Nanobody mutations against a probable Fe(2+)-trafficking protein

The target is a probable Fe(2+)-trafficking protein from Polaromonas sp. Its site combines a proline-rich loop with neighbouring helices that carry aromatic, aliphatic and a few polar side chains.

Target sequence: MARMVKCIKLGREAEGLDFPPYPGPLGKRLWEEVSKEAWADWMKQQTMLVNENRLNLADARARQYLARQMEKHFFGDGADAVQGYVPPSA

Starting nanobody: QLQLVESGGGLVQAGGSLRLSCTASGSSYLMGWFRQGPGKEREFVASIDVSDGDTYYVDSVKGRFTISRDNAKNTLYLQMNSLKSEDTAVYYCAAGETFWLGLIDHWGKGTRVTVSS

Folding the sequences together gives this model.
Amino acid sequence: MARMVKCIKLGREAEGLDFPPYPGPLGKRLWEEVSKEAWADWMKQQTMLVNENRLNLADARARQYLARQMEKHFFGDGADAVQGYVPPSA
Amino acid sequence: QLQLVESGGGLVQAGGSLRLSCTASGSSYLMGWFRQGPGKEREFVASIDVSDGDTYYVDSVKGRFTISRDNAKNTLYLQMNSLKSEDTAVYYCAAGETFWLGLIDHWGKGTRVTVSS
């Protein structure tokens, strides 16, 4: 039986992620509140951001940019987003 | 380049046990095991967050499988107990940086586990 979460992006129950996609509290929040479906949609959007902005994923600034876009995508300005998130050092 | 080498697969009777190993050539924040059974898509089995040691399992293996890591040897283990025929699959070690998980896949070549009834 698949683990179900109330997905904050879809606004309904859906199958949750298998494991946290980020380390620490941000990853655990995603694991608890974001569905596989919503995460897959984000991954498509992330790919478009990489291509449109010609981001170099070996560059820590590019990875930080993507992390901020991810946080805005799921948690937005309308919620107290994950404050204090610190990306892993590159 | 991160390289992953699995071992420990084989033929085992239902109810038996196997221990899989995966040696990594570099560091990673997140390591895990996936499997692909006959005619099925690859599915998640278990993972470990290297930073805090938290572990995650698909429901079908909870209580039967244990993921662990030897930090000194940079080696990931999967202890598989009470094996069932539905556990038959090629098991893959996976590792990588969490920011790149969906863009850069680091996978081993796989080790076959066959559970006979």

Numbering is sequential along each chain, not by an antibody scheme. Every structure and binding effect here is computed, not measured.

At the start, binder Asp52 and Asp54 form salt bridges with target Lys28. Binder Phe34, Phe44, Tyr56 and Thr98 lie along the target loop between Asp18 and Tyr22, while binder Trp100 rests against target Arg63. All mutations are in the binder, and each mutant is built on and compared with the current lead, initially this sequence.

1. Thr98→Gly probably leaves the binder holding the target far less tightly, going by the prediction. The threonine lies against target Tyr22, and without it no reliable pose emerges. With binder Gly96 nearby, another glycine may make CDR3, the nanobody's third binding loop, too flexible.

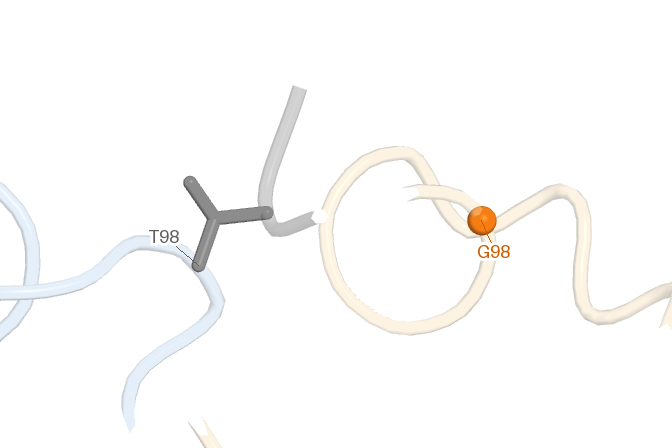
Thr98→Gly, with the old binder overlaid on the new pose, old side chain gray and new orange; target residues, otherwise blue, are too distant to draw. These views use one predicted model apiece and draw its polar contacts as dashes; the text follows the consensus of the predictions, so the two can differ.

2. Incorporating Asp49→Ser, Asp54→Ser and Thr98→Gly is predicted to reduce affinity sharply. In the lead, Asp49 only grazes target Pro23 and Gly24, while Asp54 pairs with target Lys28. The mutant cannot be placed with confidence. Gly98 does that much alone, so this says little about the serines.

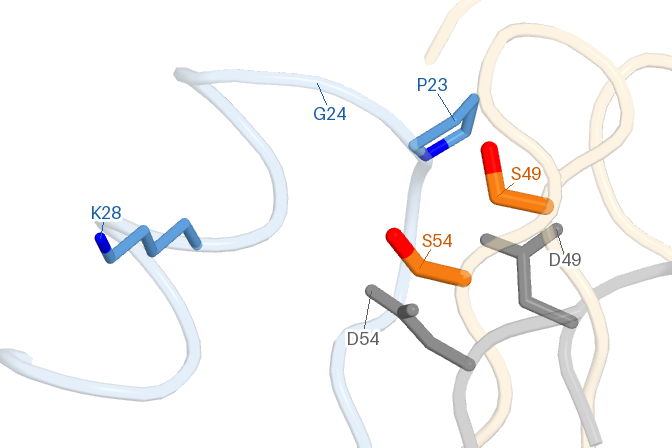
Asp49→Ser and Asp54→Ser beside target Pro23, Gly24 and Lys28.

3. Per the model, binding after Tyr56→Glu moves neither up nor down to speak of. The tyrosine ring sits against target Pro20 and Trp31, whereas the glutamate just brushes target Gly24 and Pro25. The binder adopts a different pose, so this does not show that a charge suits the ring's old spot. The lead stays.

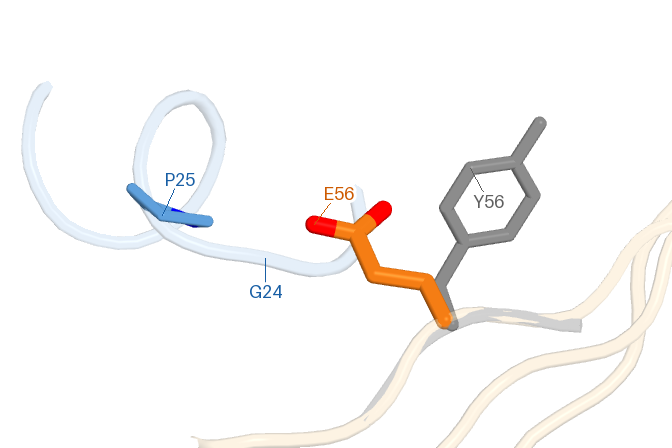
Tyr56→Glu near target Gly24 and Pro25, with the old binder overlaid on the new pose.

4. Trp100→Gln probably leaves the modelled binding about as tight. The indole's contact with target Arg63 gives way to an amide that hydrogen-bonds to target Tyr22 and Gln46 and lies against Tyr22 and Trp39. Other gains include a hydrogen bond from binder Tyr56 to target Lys28, but binder Phe34 leaves target Phe19. The exchanges seem to cancel, and the mutation is not kept.

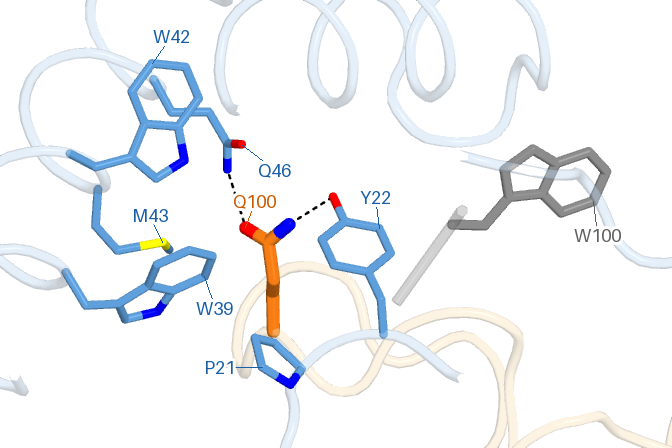
Trp100→Gln among target Tyr22, Trp39 and Gln46, with the old binder superposed.

5. Incorporating Asp54→Ser, Gly96→Ala and Thr98→Gly is not expected to alter affinity much, so the lead stands. Ser54 holds target Lys28 by a hydrogen bond instead of a salt bridge, and Gly98 loses the packing on target Tyr22. The backbones of binder Phe99 and Trp100 gain hydrogen bonds to target Pro21 and Gln46, respectively. Ala96 has no steady contact, but may make Gly98 tolerable by restraining the loop.

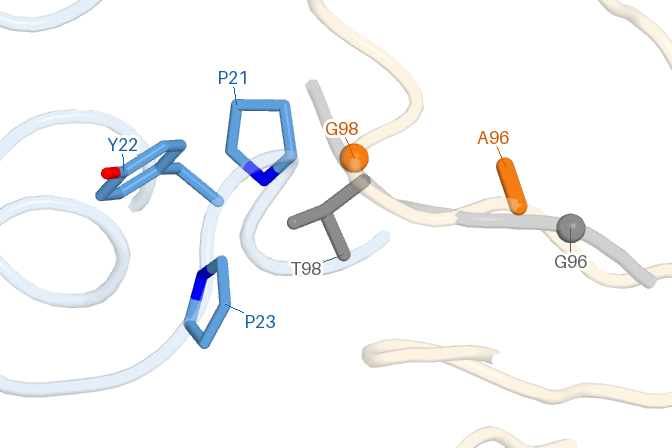
Thr98→Gly and Gly96→Ala with target Pro21, Tyr22 and Pro23.

6. Per the model, binding after Leu30→Trp and Gly102→Thr moves slightly upward, making this the current lead. Leu30 hardly reaches target Pro20, whereas the larger indole settles against target Phe19. Thr102 has no steady contact here, and binder Tyr29 and Phe34 lose their packing on target Pro88 and Phe19. The new aromatic pairing may supply the gain, though neither mutation is tested alone.

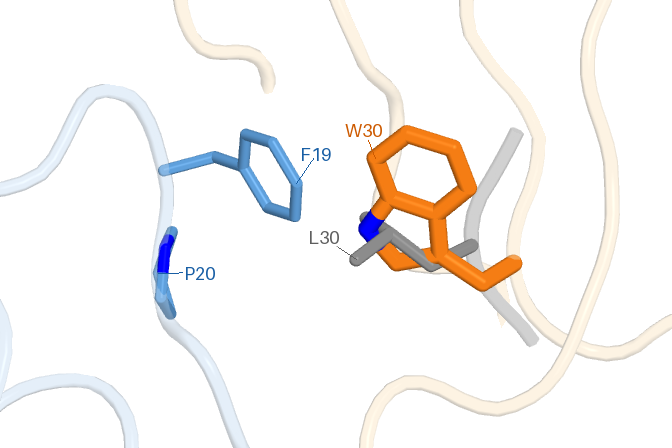
Leu30→Trp beside target Phe19 and Pro20.

7. Gly96→Thr, Thr98→Gly and Leu103→Gln probably tighten binding, according to the prediction, and all three carry forward. Gln103 lies against target Met43, where the lead's leucine has no stable partner, while positions 96 and 98 make no lasting contact. The pose shifts, and binder Trp100 gains target Trp39, Trp42 and Met70. The mutations plausibly reshape CDR3 so that the indole fits among these hydrophobic helix residues, but the credit belongs to the set.

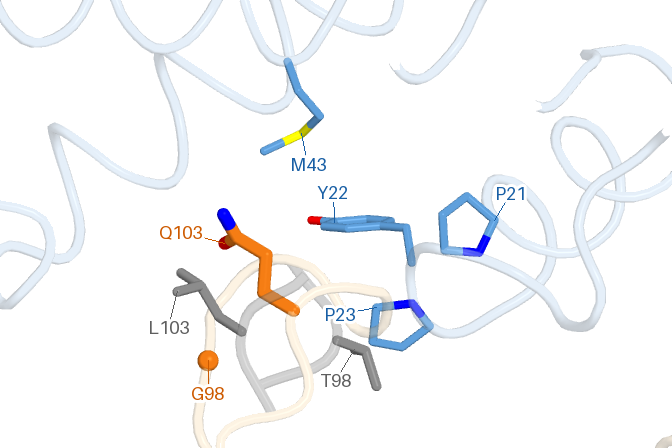
Leu103→Gln and Thr98→Gly with target Pro21, Tyr22, Pro23 and Met43.

8. Incorporating Trp100→Phe and Thr102→Leu is predicted to reduce affinity greatly, and no dependable pose remains. In the lead, Trp100 nestles among target Tyr22, Trp39, Trp42, Met43, Leu66 and Met70 and hydrogen-bonds to Gln46. Binder Thr102 now touches target Phe19 and Pro21 and hydrogen-bonds to Trp39. Neither replacement side chain can form those bonds, which suggests that hydrophobicity alone is not enough here.

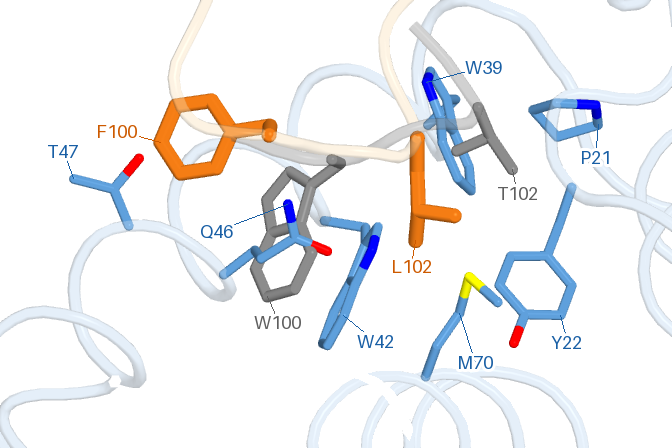
Trp100→Phe and Thr102→Leu near target Tyr22, Trp39, Trp42 and Gln46, with the old binder superposed.

9. Per the model, binding after Asp49→Gln and Tyr56→Val moves steeply downward. Asp49 is marginal to the interface, but Tyr56 covers target Phe19, Pro20 and Trp31. A short, branched valine is unlikely to span that patch. That is an inference, since the mutant has no trustworthy pose and Gln49 may contribute.

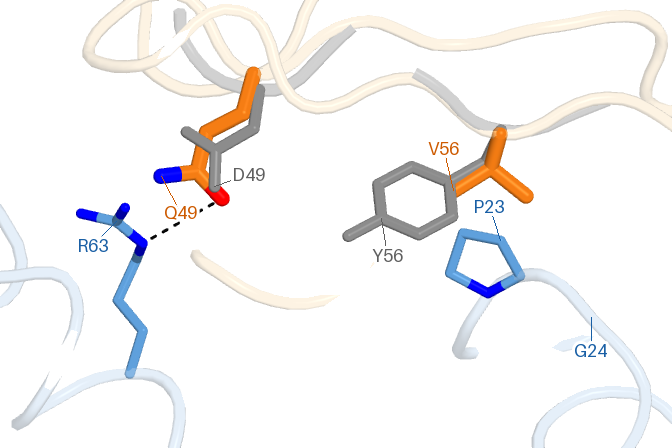
Tyr56→Val and Asp49→Gln with target Pro23, Gly24 and Arg63, with the old binder superposed.

10. Glu97→Gly and Phe99→Leu probably leave the computed binding weaker. Position 97 has no steady contact either way. Leu99 retains target Arg63 and Leu66 but loses the phenyl ring's contacts with target Tyr22 and Ala67. Binder Tyr56 also comes off target Phe19, and binder Gln103 off target Met43. A smaller side chain, a looser loop or both could be responsible.

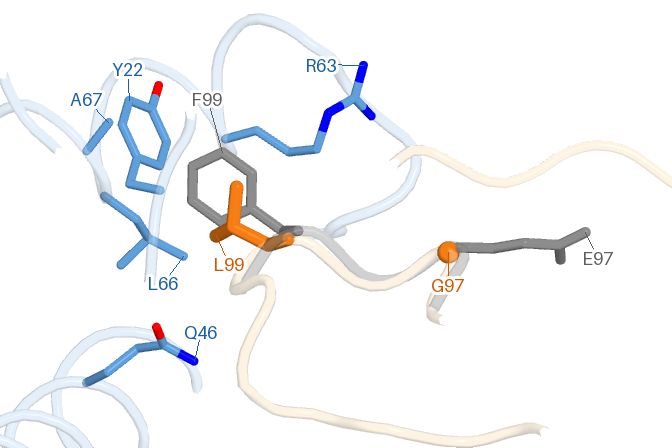
Phe99→Leu and Glu97→Gly with target Tyr22, Arg63, Leu66 and Ala67.

11. Incorporating Phe99→Tyr and Thr102→Gly is expected to reduce affinity severely, and the complex is no longer modelled with confidence. Tyrosine adds a hydroxyl to a ring that sits against nonpolar target Leu66 and Ala67. Glycine removes the threonine's packing and its hydrogen bond to target Trp39. Either could be costly in this arrangement of CDR3.

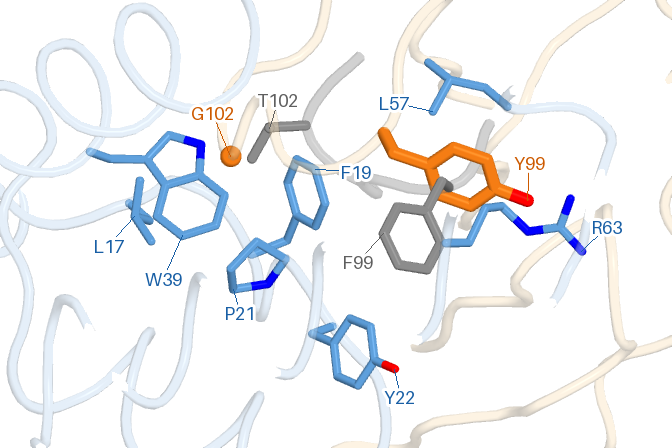
Phe99→Tyr and Thr102→Gly with target Phe19, Pro21, Tyr22, Trp39 and Arg63.

12. Per the model, binding after Ser47→Tyr, Tyr56→Ile and Gln103→Val falls far below the current lead, with no convincing pose. Ser47 just skims target Phe19, so a tyrosine might crowd that spot. The mutant also gives up the ring at binder position 56 and the glutamine that reaches target Met43. These effects cannot be separated.

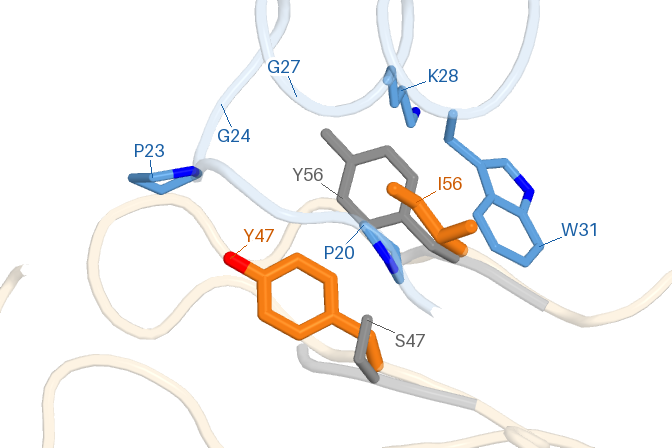
Tyr56→Ile and Ser47→Tyr near target Pro20, Lys28 and Trp31, with the old binder superposed.

13. Glu97→Gln probably leaves the binder gripping the target more tightly, as modelled, and this becomes the current lead. Neither residue touches the target steadily, so the contacts do not explain the gain. The swap removes a negative charge at nearly constant size, which might help electrostatics or loop conformation.

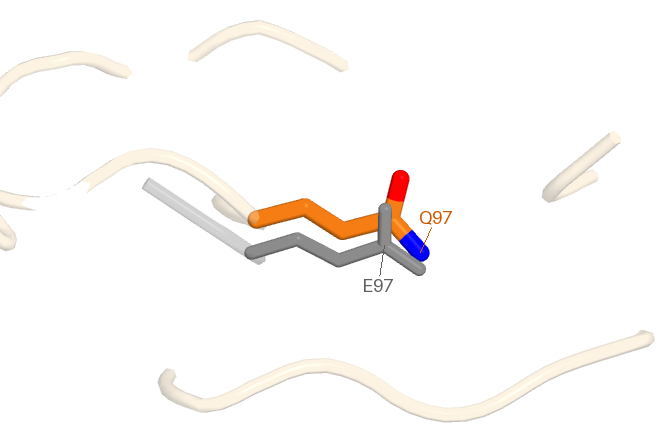
Glu97→Gln, with no target residue close enough to draw.

14. Incorporating Leu101→Met and Thr102→Phe is predicted to cut affinity drastically, leaving no reliable pose. Leu101 lies along target Pro21, Tyr22 and Pro23 and forms a backbone-to-backbone hydrogen bond with Pro21. Methionine could keep that bond in principle, though it is more flexible. Phe102 cannot hydrogen-bond to target Trp39 and may be too bulky for the threonine's space.

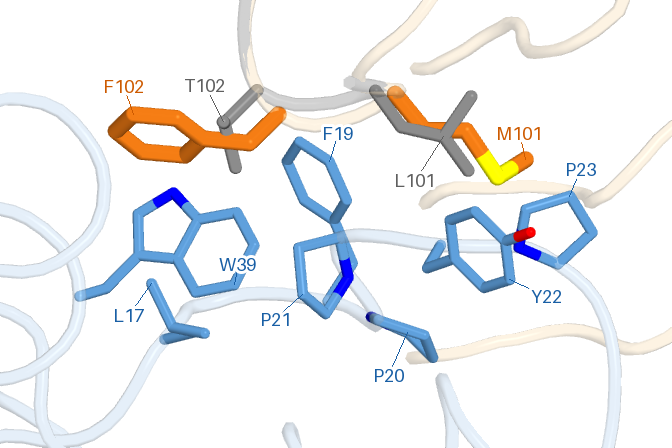
Leu101→Met and Thr102→Phe with target Phe19, Pro21, Tyr22, Pro23 and Trp39.

15. Per the model, binding after Trp30→Leu and Asp52→Gly moves downward. Gly52 loses the salt bridge to target Lys28, and in a shifted pose position 30 moves from target Phe19 to Tyr22 and Pro23. Binder Tyr29 gains target Arg63 and binder Phe34 regains target Phe19. Apparently that does not compensate, as binder Tyr56 also loses target Phe19 and Trp31, and binder Phe44 loses target Asp18.

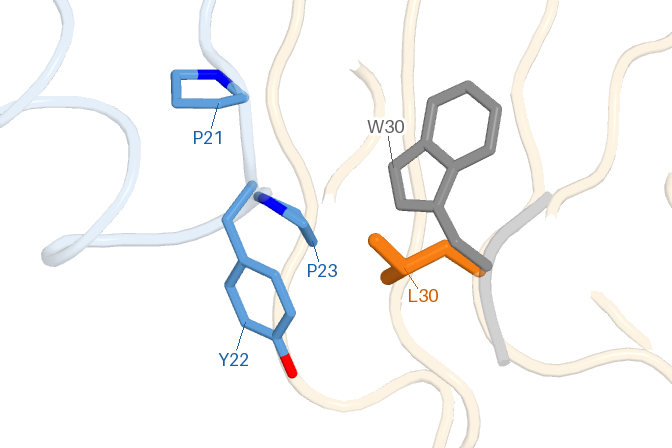
Trp30→Leu beside target Pro21, Tyr22 and Pro23, with the old binder superposed.

16. Trp30→Leu, Phe99→Leu and Trp100→Leu probably leave predicted binding far weaker, and no credible pose is found. The lead's rings cover target Phe19, Tyr22 and the hydrophobic face of the helices. Leucines remain nonpolar, but likely lack the broad, flat surface that fits here, and Leu100 has no side-chain donor for target Gln46.

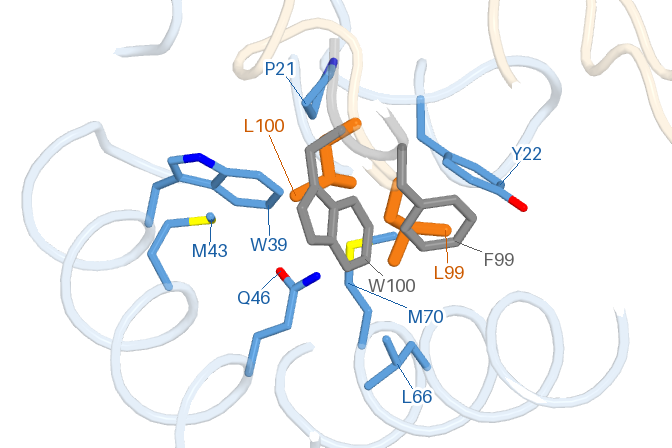
Trp100→Leu and Phe99→Leu with target Tyr22, Trp39, Gln46, Leu66 and Met70.

The best design overall is mutant 13, predicted to bind far better than the start. It carries Leu30→Trp, Gly96→Thr, Glu97→Gln, Thr98→Gly, Gly102→Thr and Leu103→Gln.

Final nanobody: QLQLVESGGGLVQAGGSLRLSCTASGSSYWMGWFRQGPGKEREFVASIDVSDGDTYYVDSVKGRFTISRDNAKNTLYLQMNSLKSEDTAVYYCAATQGFWLTQIDHWGKGTRVTVSS

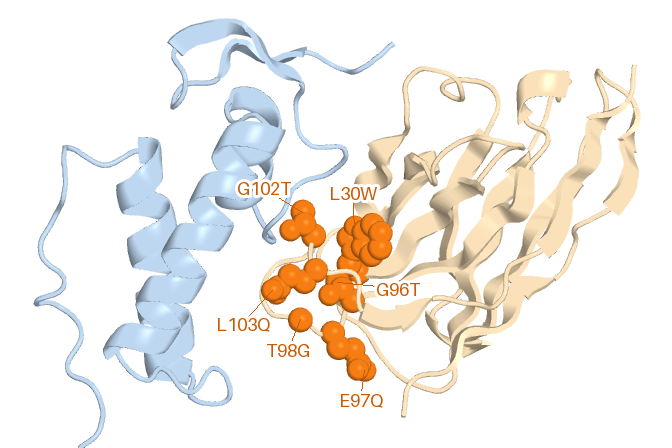
The final complex, with the target pale blue, the binder pale orange and side chains that differ from the start as orange spheres.

Against this target, the predictions favor a CDR3 that bridges the proline-rich loop and the helices. That means phenylalanine at binder position 99 against target Tyr22, Arg63 and Leu66, and tryptophan at 100 among the helix residues, hydrogen-bonded to target Gln46. Leucine at 101 follows the target loop, a small hydroxyl-bearing threonine at 102 bonds to target Trp39, and glutamine at 103 reaches target Met43. Behind these, the favored binder sequence is Thr96, an uncharged Gln97 and Gly98.

Outside CDR3, the favored design has aromatic rings at binder positions 30, 44 and 56 around target Phe19, and aspartates at 52 and 54 facing target Lys28. The predictions argue against glycine at both 96 and 98, aliphatic replacements for the rings at 30, 56, 99 and 100, and either bulk or glycine at 102. Most of those warnings come from combined mutations, so they apply more firmly to the combinations than to any single position.